Engineer: The target is an L-asparaginase N-terminal domain-containing protein: MDKSHRSQSFSAIENSHGEERDEKLKQDDDQSRAIMLIQTGGTIDKDYPRSIGGYAFEIGSSAAQSILERMNLAMPVEYGSVFRKDSQEINDWDRELLSQVCQASTQSRILITHGTDSMIDTAAYLAKKRLPKTIILTGAFRPEKFKDSDADFNVGVAIGALQTIQIHDVFVAMNGRVYWWNEVTRNQETGQFICKLK

The starting nanobody, numbered sequentially along its chain, is: QGQLVESGGGLVQPGGSLRLSCADAGDFFSVLDKAWYRQAPGKERELVARITKDGSTNYADFVKGRFTISRDNAKSTLYLQMNSLKPEDTAMYYCARLWSAGGKTSVVYWGQGTRVTVSA

The predicted pose of the binder on its target:
Amino acid sequence: MDKSHRSQSFSAIENSHGEERDEKLKQDDDQSRAIMLIQTGGTIDKDYPRSIGGYAFEIGSSAAQSILERMNLAMPVEYGSVFRKDSQEINDWDRELLSQVCQASTQSRILITHGTDSMIDTAAYLAKKRLPKTIILTGAFRPEKFKDSDADFNVGVAIGALQTIQIHDVFVAMNGRVYWWNEVTRNQETGQFICKLK
Amino acid sequence: QGQLVESGGGLVQPGGSLRLSCADAGDFFSVLDKAWYRQAPGKERELVARITKDGSTNYADFVKGRFTISRDNAKSTLYLQMNSLKPEDTAMYYCARLWSAGGKTSVVYWGQGTRVTVSA
């Protein structure tokens, strides 16, 4: 039950303390908007392998970083990679490392790119750590390199949600919706992320 | 789970040697930079030695030449070989996981520490 109050511009009463206080409040607001983007891998990052001449797709550098660096964003974004794995290869040791990276991050808003198969398991793992962070996991069903990829769309939805959600919790942004970690599941026939039935 | 466990500390005479070990469970050991830090009583923690995931090493000026950091990825273990120990080396020694993002390196996890005492 985290506070959802946004940082106020601080009332006219507080303006009596002068410009230094107002400038500090603006700096705190900018810091609260900053995003850490963490790569873990998944289909979103698949690209031709450089060492074998492009025969089979391999997980490469962060596609979301490439997307966001082109967008002239209104908030700072820092980029890091924890690992580059298909989500079927991710185990609880990996999830623990990811949680430690999230905990140590100076940003309160974190975007994680992740493979789709175990994304919900990772979201649940992170949520149970009760980190003082707003964390959104996303990914793609098709590699970002594909013209018809869902990658750009999913990253955009996640960025928008990170700028509007004011509570510390873990969410999944897929298929045009932003789900609470514990309110999302997969349609077993289509693979679509959907809301859990009660 | 995911803990760092140091061992190999103890009491040693000046001029002696110790080898510290840090067990770092899990498959992710080889994907992180690692470091040893130390903290003497009343002082802040300070970097002793750093090793990157690619094997490059860096040492604090006060220990260069006497200490060697190494990693064994097959055993998921970080080592600090400490030779020619001096009383000034008396401290708690901590293993650390490092992570770099945006050109900055930070400690993302600290071990529990192992005590090294150098005295006659």

Analyst: Every structure and every effect on binding here is a computational prediction, not a measurement.

Engineer: Does mutating the binder's valine 107 to methionine sacrifice binding strength?

Analyst: Yes, predicted strength falls sharply. This CDR3 valine only grazes the target's Ala104, and the mutant cannot be placed reliably on the target. So faint a contact does not explain so large a loss.

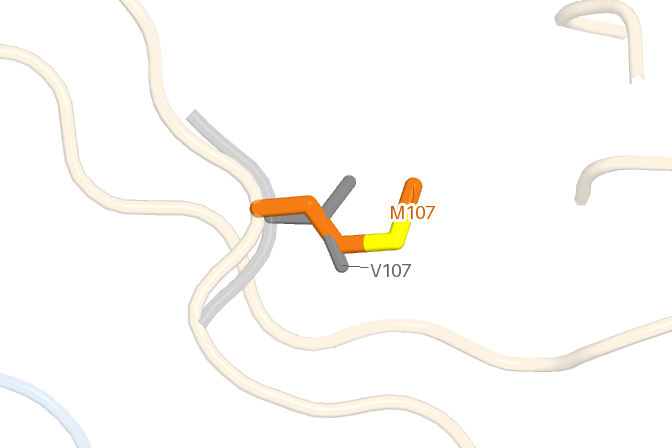
Valine 107 to methionine, overlaid on the earlier pose, with the old side chain gray and the new one orange; target residues, blue elsewhere, are too distant to appear. Only one of the repeated predictions is pictured each time, with dashes for its possible hydrogen bonds; a bond that most other predictions lack is treated as absent in the text.

Engineer: Where does tryptophan 99 to methionine stand relative to the incumbent, still our starting design?

Analyst: Far behind in predicted binding. From CDR3, the tryptophan lies against the target's Met36, Gly80, Ser81, Val82 and Val101, and hydrogen-bonds to the Ser81 backbone. The mutant has no dependable pose, probably because methionine supplies neither the broad ring nor its NH donor.

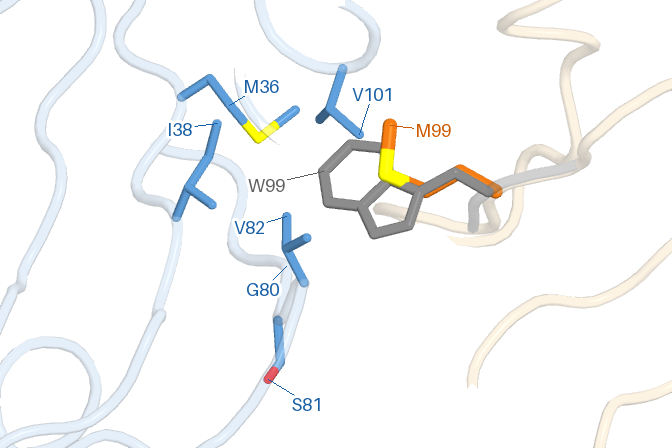
Tryptophan 99 to methionine, overlaid on the earlier pose, with target Met36, Ile38, Gly80, Ser81, Val82 and Val101.

Engineer: Would phenylalanine 28 to tyrosine hurt how this binder sticks?

Analyst: No, no real effect is predicted, so phenylalanine stays. This CDR1 ring rests on the target's Trp93 and Leu97. Tyrosine keeps both, reaches target Phe83, and hydrogen-bonds to target Lys85 and Asp94. However, the pose shifts and the binder's Leu32 loses contact with target Leu97, which may cancel those gains.

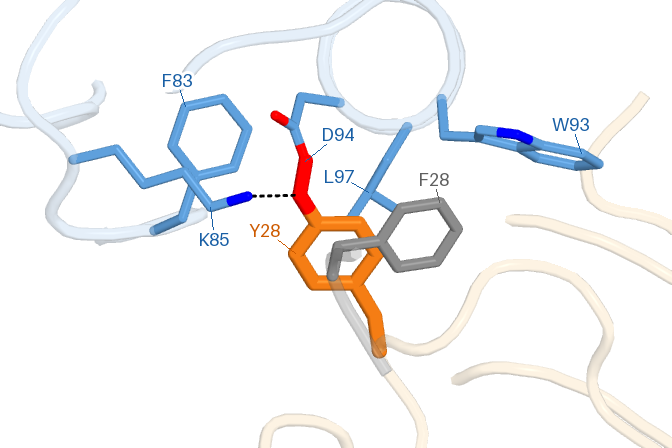
Phenylalanine 28 to tyrosine, with target Phe83, Lys85, Trp93, Asp94 and Leu97.

Engineer: If the incumbent acquires valine 108 to isoleucine, which way does binding move?

Analyst: Far upward, by prediction, and this mutant becomes the incumbent. The CDR3 valine contacts Val101 and Ala104 on a target helix. Isoleucine holds both and adds the neighboring Gln100. Its extra carbon plausibly fills space along the helix while keeping valine's branching next to the backbone.

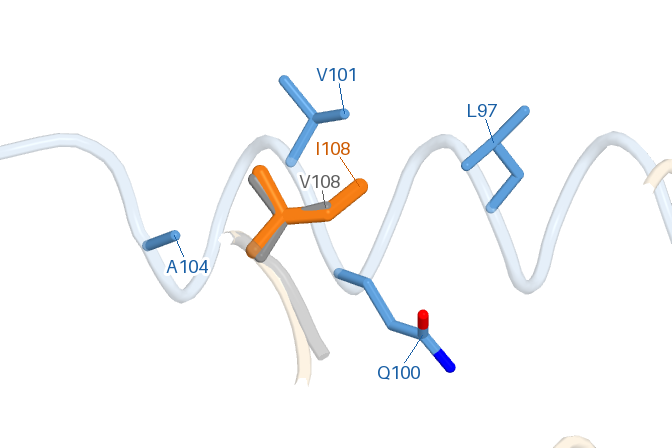
Valine 108 to isoleucine, with target Leu97, Gln100, Val101 and Ala104.

Engineer: Does glycine 26 to isoleucine sacrifice strength?

Analyst: Yes, modelled binding weakens. The CDR1 glycine only brushes the target's Trp93. Isoleucine presses against that ring, but the binder shifts, suggesting that room for the side chain comes at a cost to the overall fit.

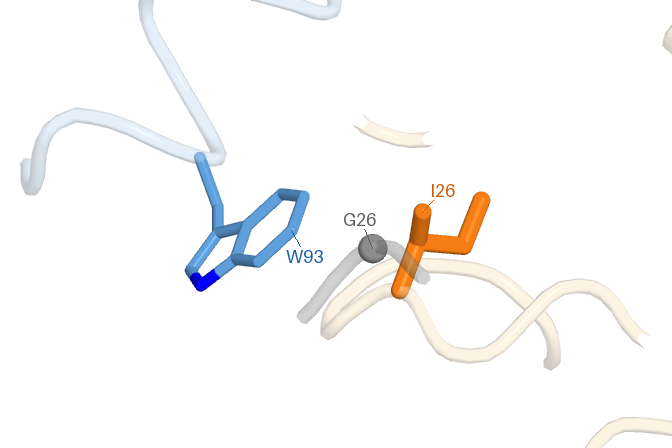
Glycine 26 to isoleucine, with target Trp93.

Engineer: Where does glycine 102 to lysine stand against the incumbent?

Analyst: Behind it, as computed. This CDR3 glycine forms a backbone-to-backbone hydrogen bond with Tyr79 on a target strand. Lysine loses the bond and merely skims target Gln65 and Tyr79. Glycine's flexibility may be what lets the loop meet the strand.

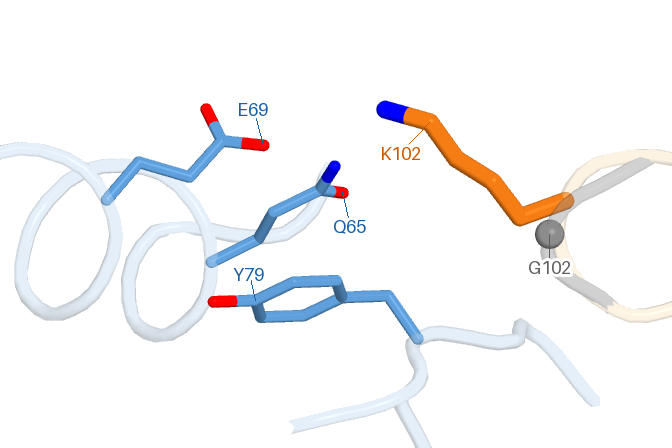
Glycine 102 to lysine, with target Gln65, Glu69 and Tyr79.

Engineer: Would glycine 26 to tryptophan hurt binding?

Analyst: Yes, it is predicted to hurt. Where glycine hardly reaches target Trp93, tryptophan leans on both Trp93 and Glu96, and the pose moves again. Both bulky replacements add contact yet fare worse, so this part of CDR1 may need to be small or flexible.

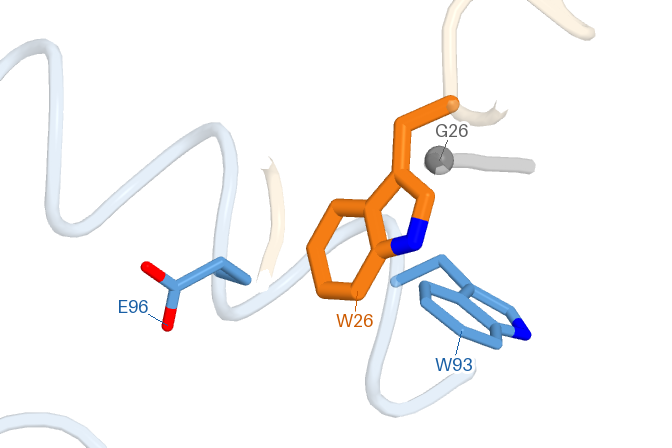
Glycine 26 to tryptophan, with target Trp93 and Glu96.

Engineer: Suppose the incumbent takes arginine 97 to histidine. Which direction does binding go?

Analyst: Steeply downward, the prediction says. The CDR3 arginine hydrogen-bonds to the target's Gln100, while the mutant yields no trustworthy arrangement. Histidine is shorter and mostly uncharged, and probably cannot span the same gap.

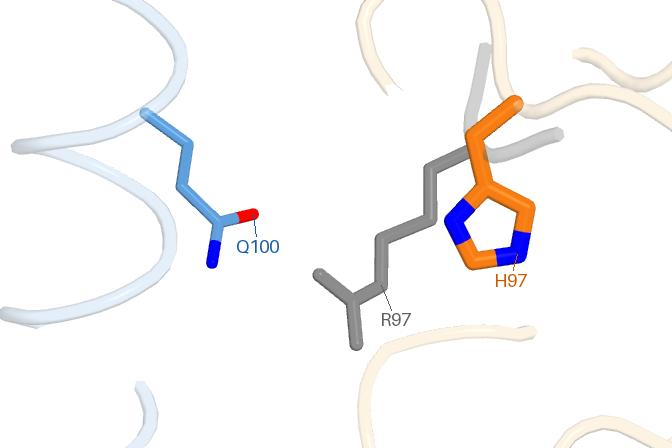
Arginine 97 to histidine, with target Gln100.

Engineer: Does leucine 32 to phenylalanine give up strength?

Analyst: Yes, a large loss is expected. This CDR1 leucine sits against the target's Leu97, and with phenylalanine the binder's placement becomes uncertain. Both are hydrophobic, so the ring's size or rigidity is the likelier problem.

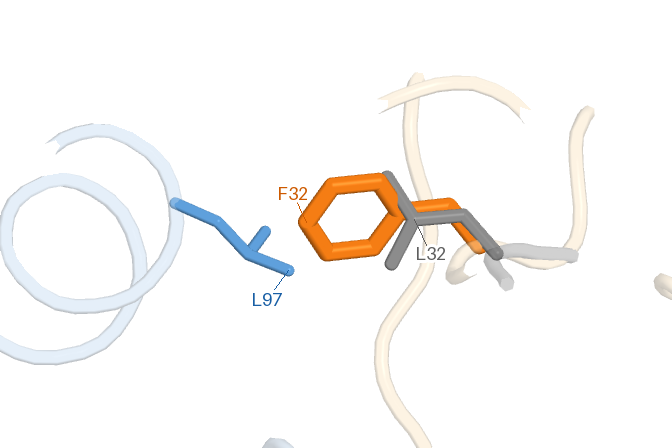
Leucine 32 to phenylalanine, overlaid on the earlier pose, with target Leu97.

Engineer: How does isoleucine 108 to leucine compare with the incumbent?

Analyst: It is predicted to fall far behind. Isoleucine fits against target Gln100, Val101 and Ala104, whereas leucine gives no reliable pose despite being the same size. Valine and isoleucine both branch at the beta carbon and leucine one carbon farther out, so shape appears decisive.

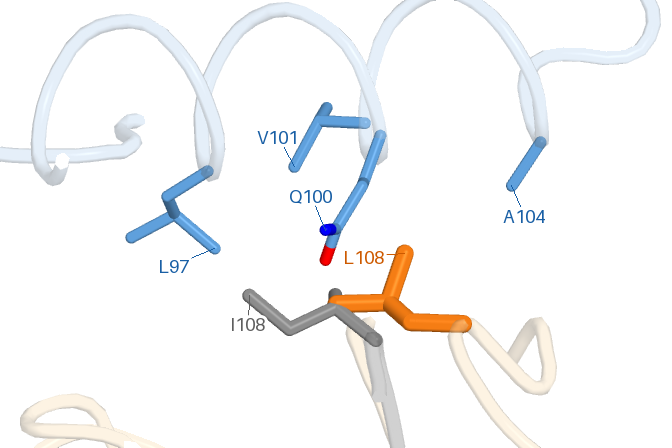
Isoleucine 108 to leucine, with target Leu97, Gln100, Val101 and Ala104.

Engineer: Would serine 106 to glutamine weaken the binder's hold?

Analyst: No, computed binding is about the same, and serine stays. It has no consistent target contact from its place in CDR3, and glutamine only grazes target Val101, Ala104 and Ser105. The position seems peripheral.

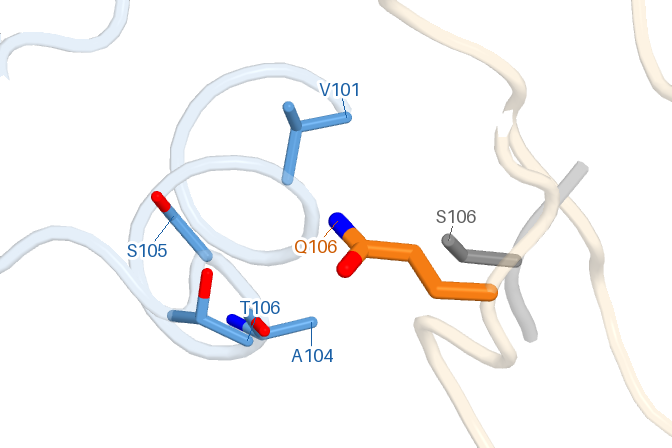
Serine 106 to glutamine, with target Val101, Ala104, Ser105 and Thr106.

Engineer: If we change the binder's alanine 101 to isoleucine, where does binding move?

Analyst: Downward, by prediction. The CDR3 alanine touches target Met36 and Glu78, while isoleucine touches target Met36, Gly80 and Val101. The pose shifts, binder Trp99 loses target Met36 and Gly80, and binder Leu32 loses target Leu97. The larger side chain seems to compete with the tryptophan for the same surface.

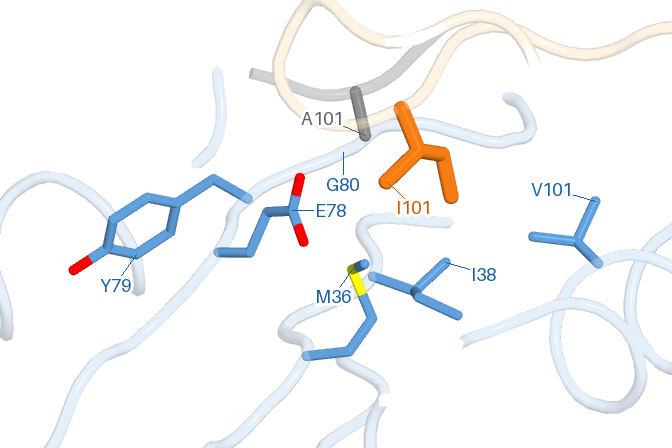
Alanine 101 to isoleucine, with target Met36, Ile38, Glu78, Tyr79, Gly80 and Val101.

Engineer: Does phenylalanine 28 to valine sacrifice strength?

Analyst: No, predicted strength improves, and Val28 joins Ile108 in the incumbent. Valine keeps the ring's contacts with target Trp93 and Leu97, and the binder's framework Ala25 now meets Trp93 too. A smaller side chain may let CDR1 settle better, even though binder Asp27 comes near the like-charged target Asp94.

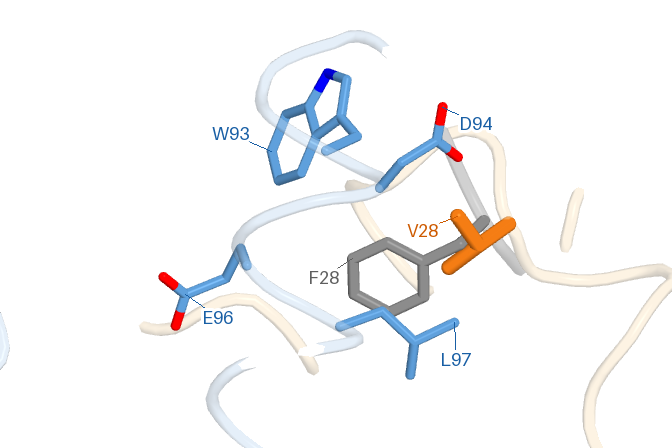
Phenylalanine 28 to valine, with target Trp93, Asp94, Glu96 and Leu97.

Engineer: Where does aspartate 27 to serine stand relative to that incumbent?

Analyst: Behind in modelled binding. Although close to target Asp94, this CDR1 aspartate hydrogen-bonds to target Asn91 and rests against Trp93. Serine makes no lasting contact, so removing the repulsion apparently does not repay the lost interactions.

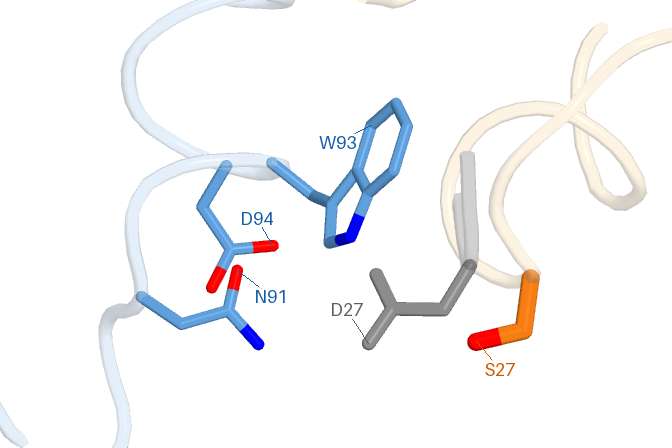
Aspartate 27 to serine, with target Asn91, Trp93 and Asp94.

Engineer: Would tryptophan 99 to isoleucine hurt how it sticks?

Analyst: Yes, it is predicted to hurt badly, leaving no credible pose. Isoleucine is hydrophobic, but probably too compact to cover target Met36, Val82 and Val101 together, and its side chain cannot hydrogen-bond to target Ser81.

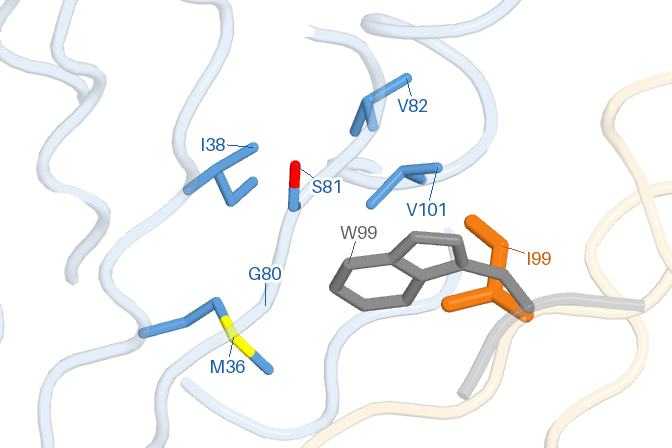
Tryptophan 99 to isoleucine, overlaid on the earlier pose, with target Met36, Ile38, Gly80, Ser81, Val82 and Val101.

Engineer: With tryptophan 99 to valine, which way would binding move?

Analyst: Sharply downward, as computed. Tryptophan's broad footing around target Ser81 gives way to an uncertain placement. Methionine, isoleucine and valine all lack both the ring and its hydrogen bond, so these mutants cannot show which matters more.

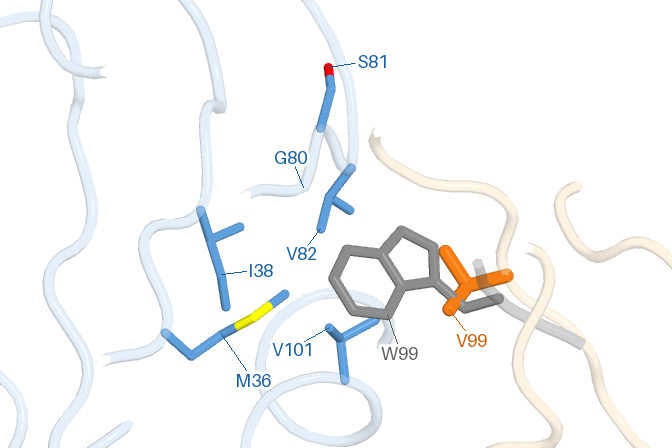
Tryptophan 99 to valine, with target Met36, Ile38, Gly80, Ser81, Val82 and Val101.

Engineer: Does valine 31 to leucine cost binding strength?

Analyst: No, strength is expected to improve, and this mutant becomes the incumbent. The CDR1 valine scarcely reaches target Val82 and Leu97, whereas leucine nestles against target Phe83 and Leu97. Its longer hydrophobic reach seems to outweigh the loss of a salt bridge between binder Lys104 and target Glu78.

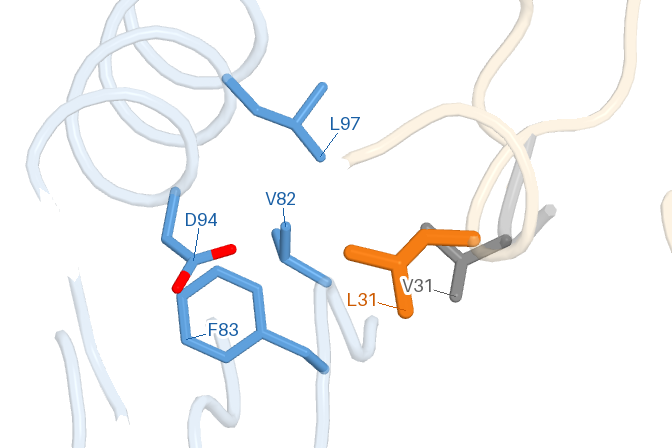
Valine 31 to leucine, with target Val82, Phe83, Asp94 and Leu97.

Engineer: Which design is best overall?

Analyst: The one combining valine 108 to isoleucine, phenylalanine 28 to valine and valine 31 to leucine. It has a confidently modelled interface and is predicted to bind far better than the start: QGQLVESGGGLVQPGGSLRLSCADAGDVFSLLDKAWYRQAPGKERELVARITKDGSTNYADFVKGRFTISRDNAKSTLYLQMNSLKPEDTAMYYCARLWSAGGKTSVIYWGQGTRVTVSA

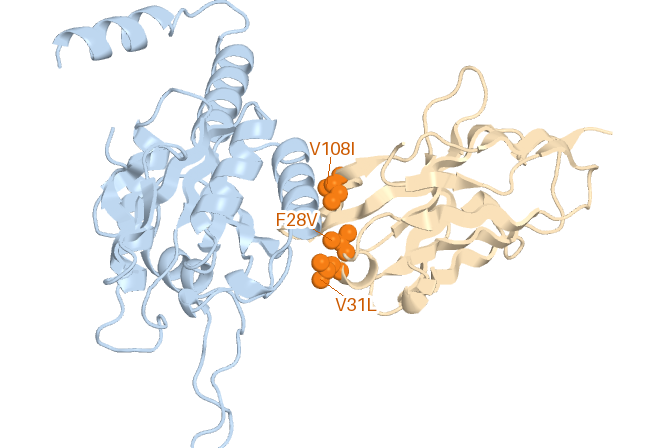
The whole final complex, with the target pale blue, the binder pale orange and side chains that differ from the start as orange spheres.

Engineer: What does this target want from a binder?

Analyst: The predictions favor closely fitted hydrophobic side chains, backed by hydrogen bonds. Against the target's strands, that means the binder's broad Trp99, a small Ala101 beside it, and Gly102 bonding to the backbone of target Tyr79. Along the target helix, they favor the binder's beta-branched Ile108 and a long Arg97 reaching target Gln100. Binder Gln3 and Tyr109 also meet that glutamine, though no mutant tests them.

Around target Phe83, Trp93 and Leu97, they favor aliphatic Val28, Leu31 and Leu32 in CDR1, with Asp27 retained. In the binder, they argue against bulk at 26 and 101, phenylalanine at 32, histidine at 97, smaller hydrophobic residues at 99, lysine at 102, methionine at 107 and leucine at 108. Added contact that shifts the whole pose brings no predicted gain here.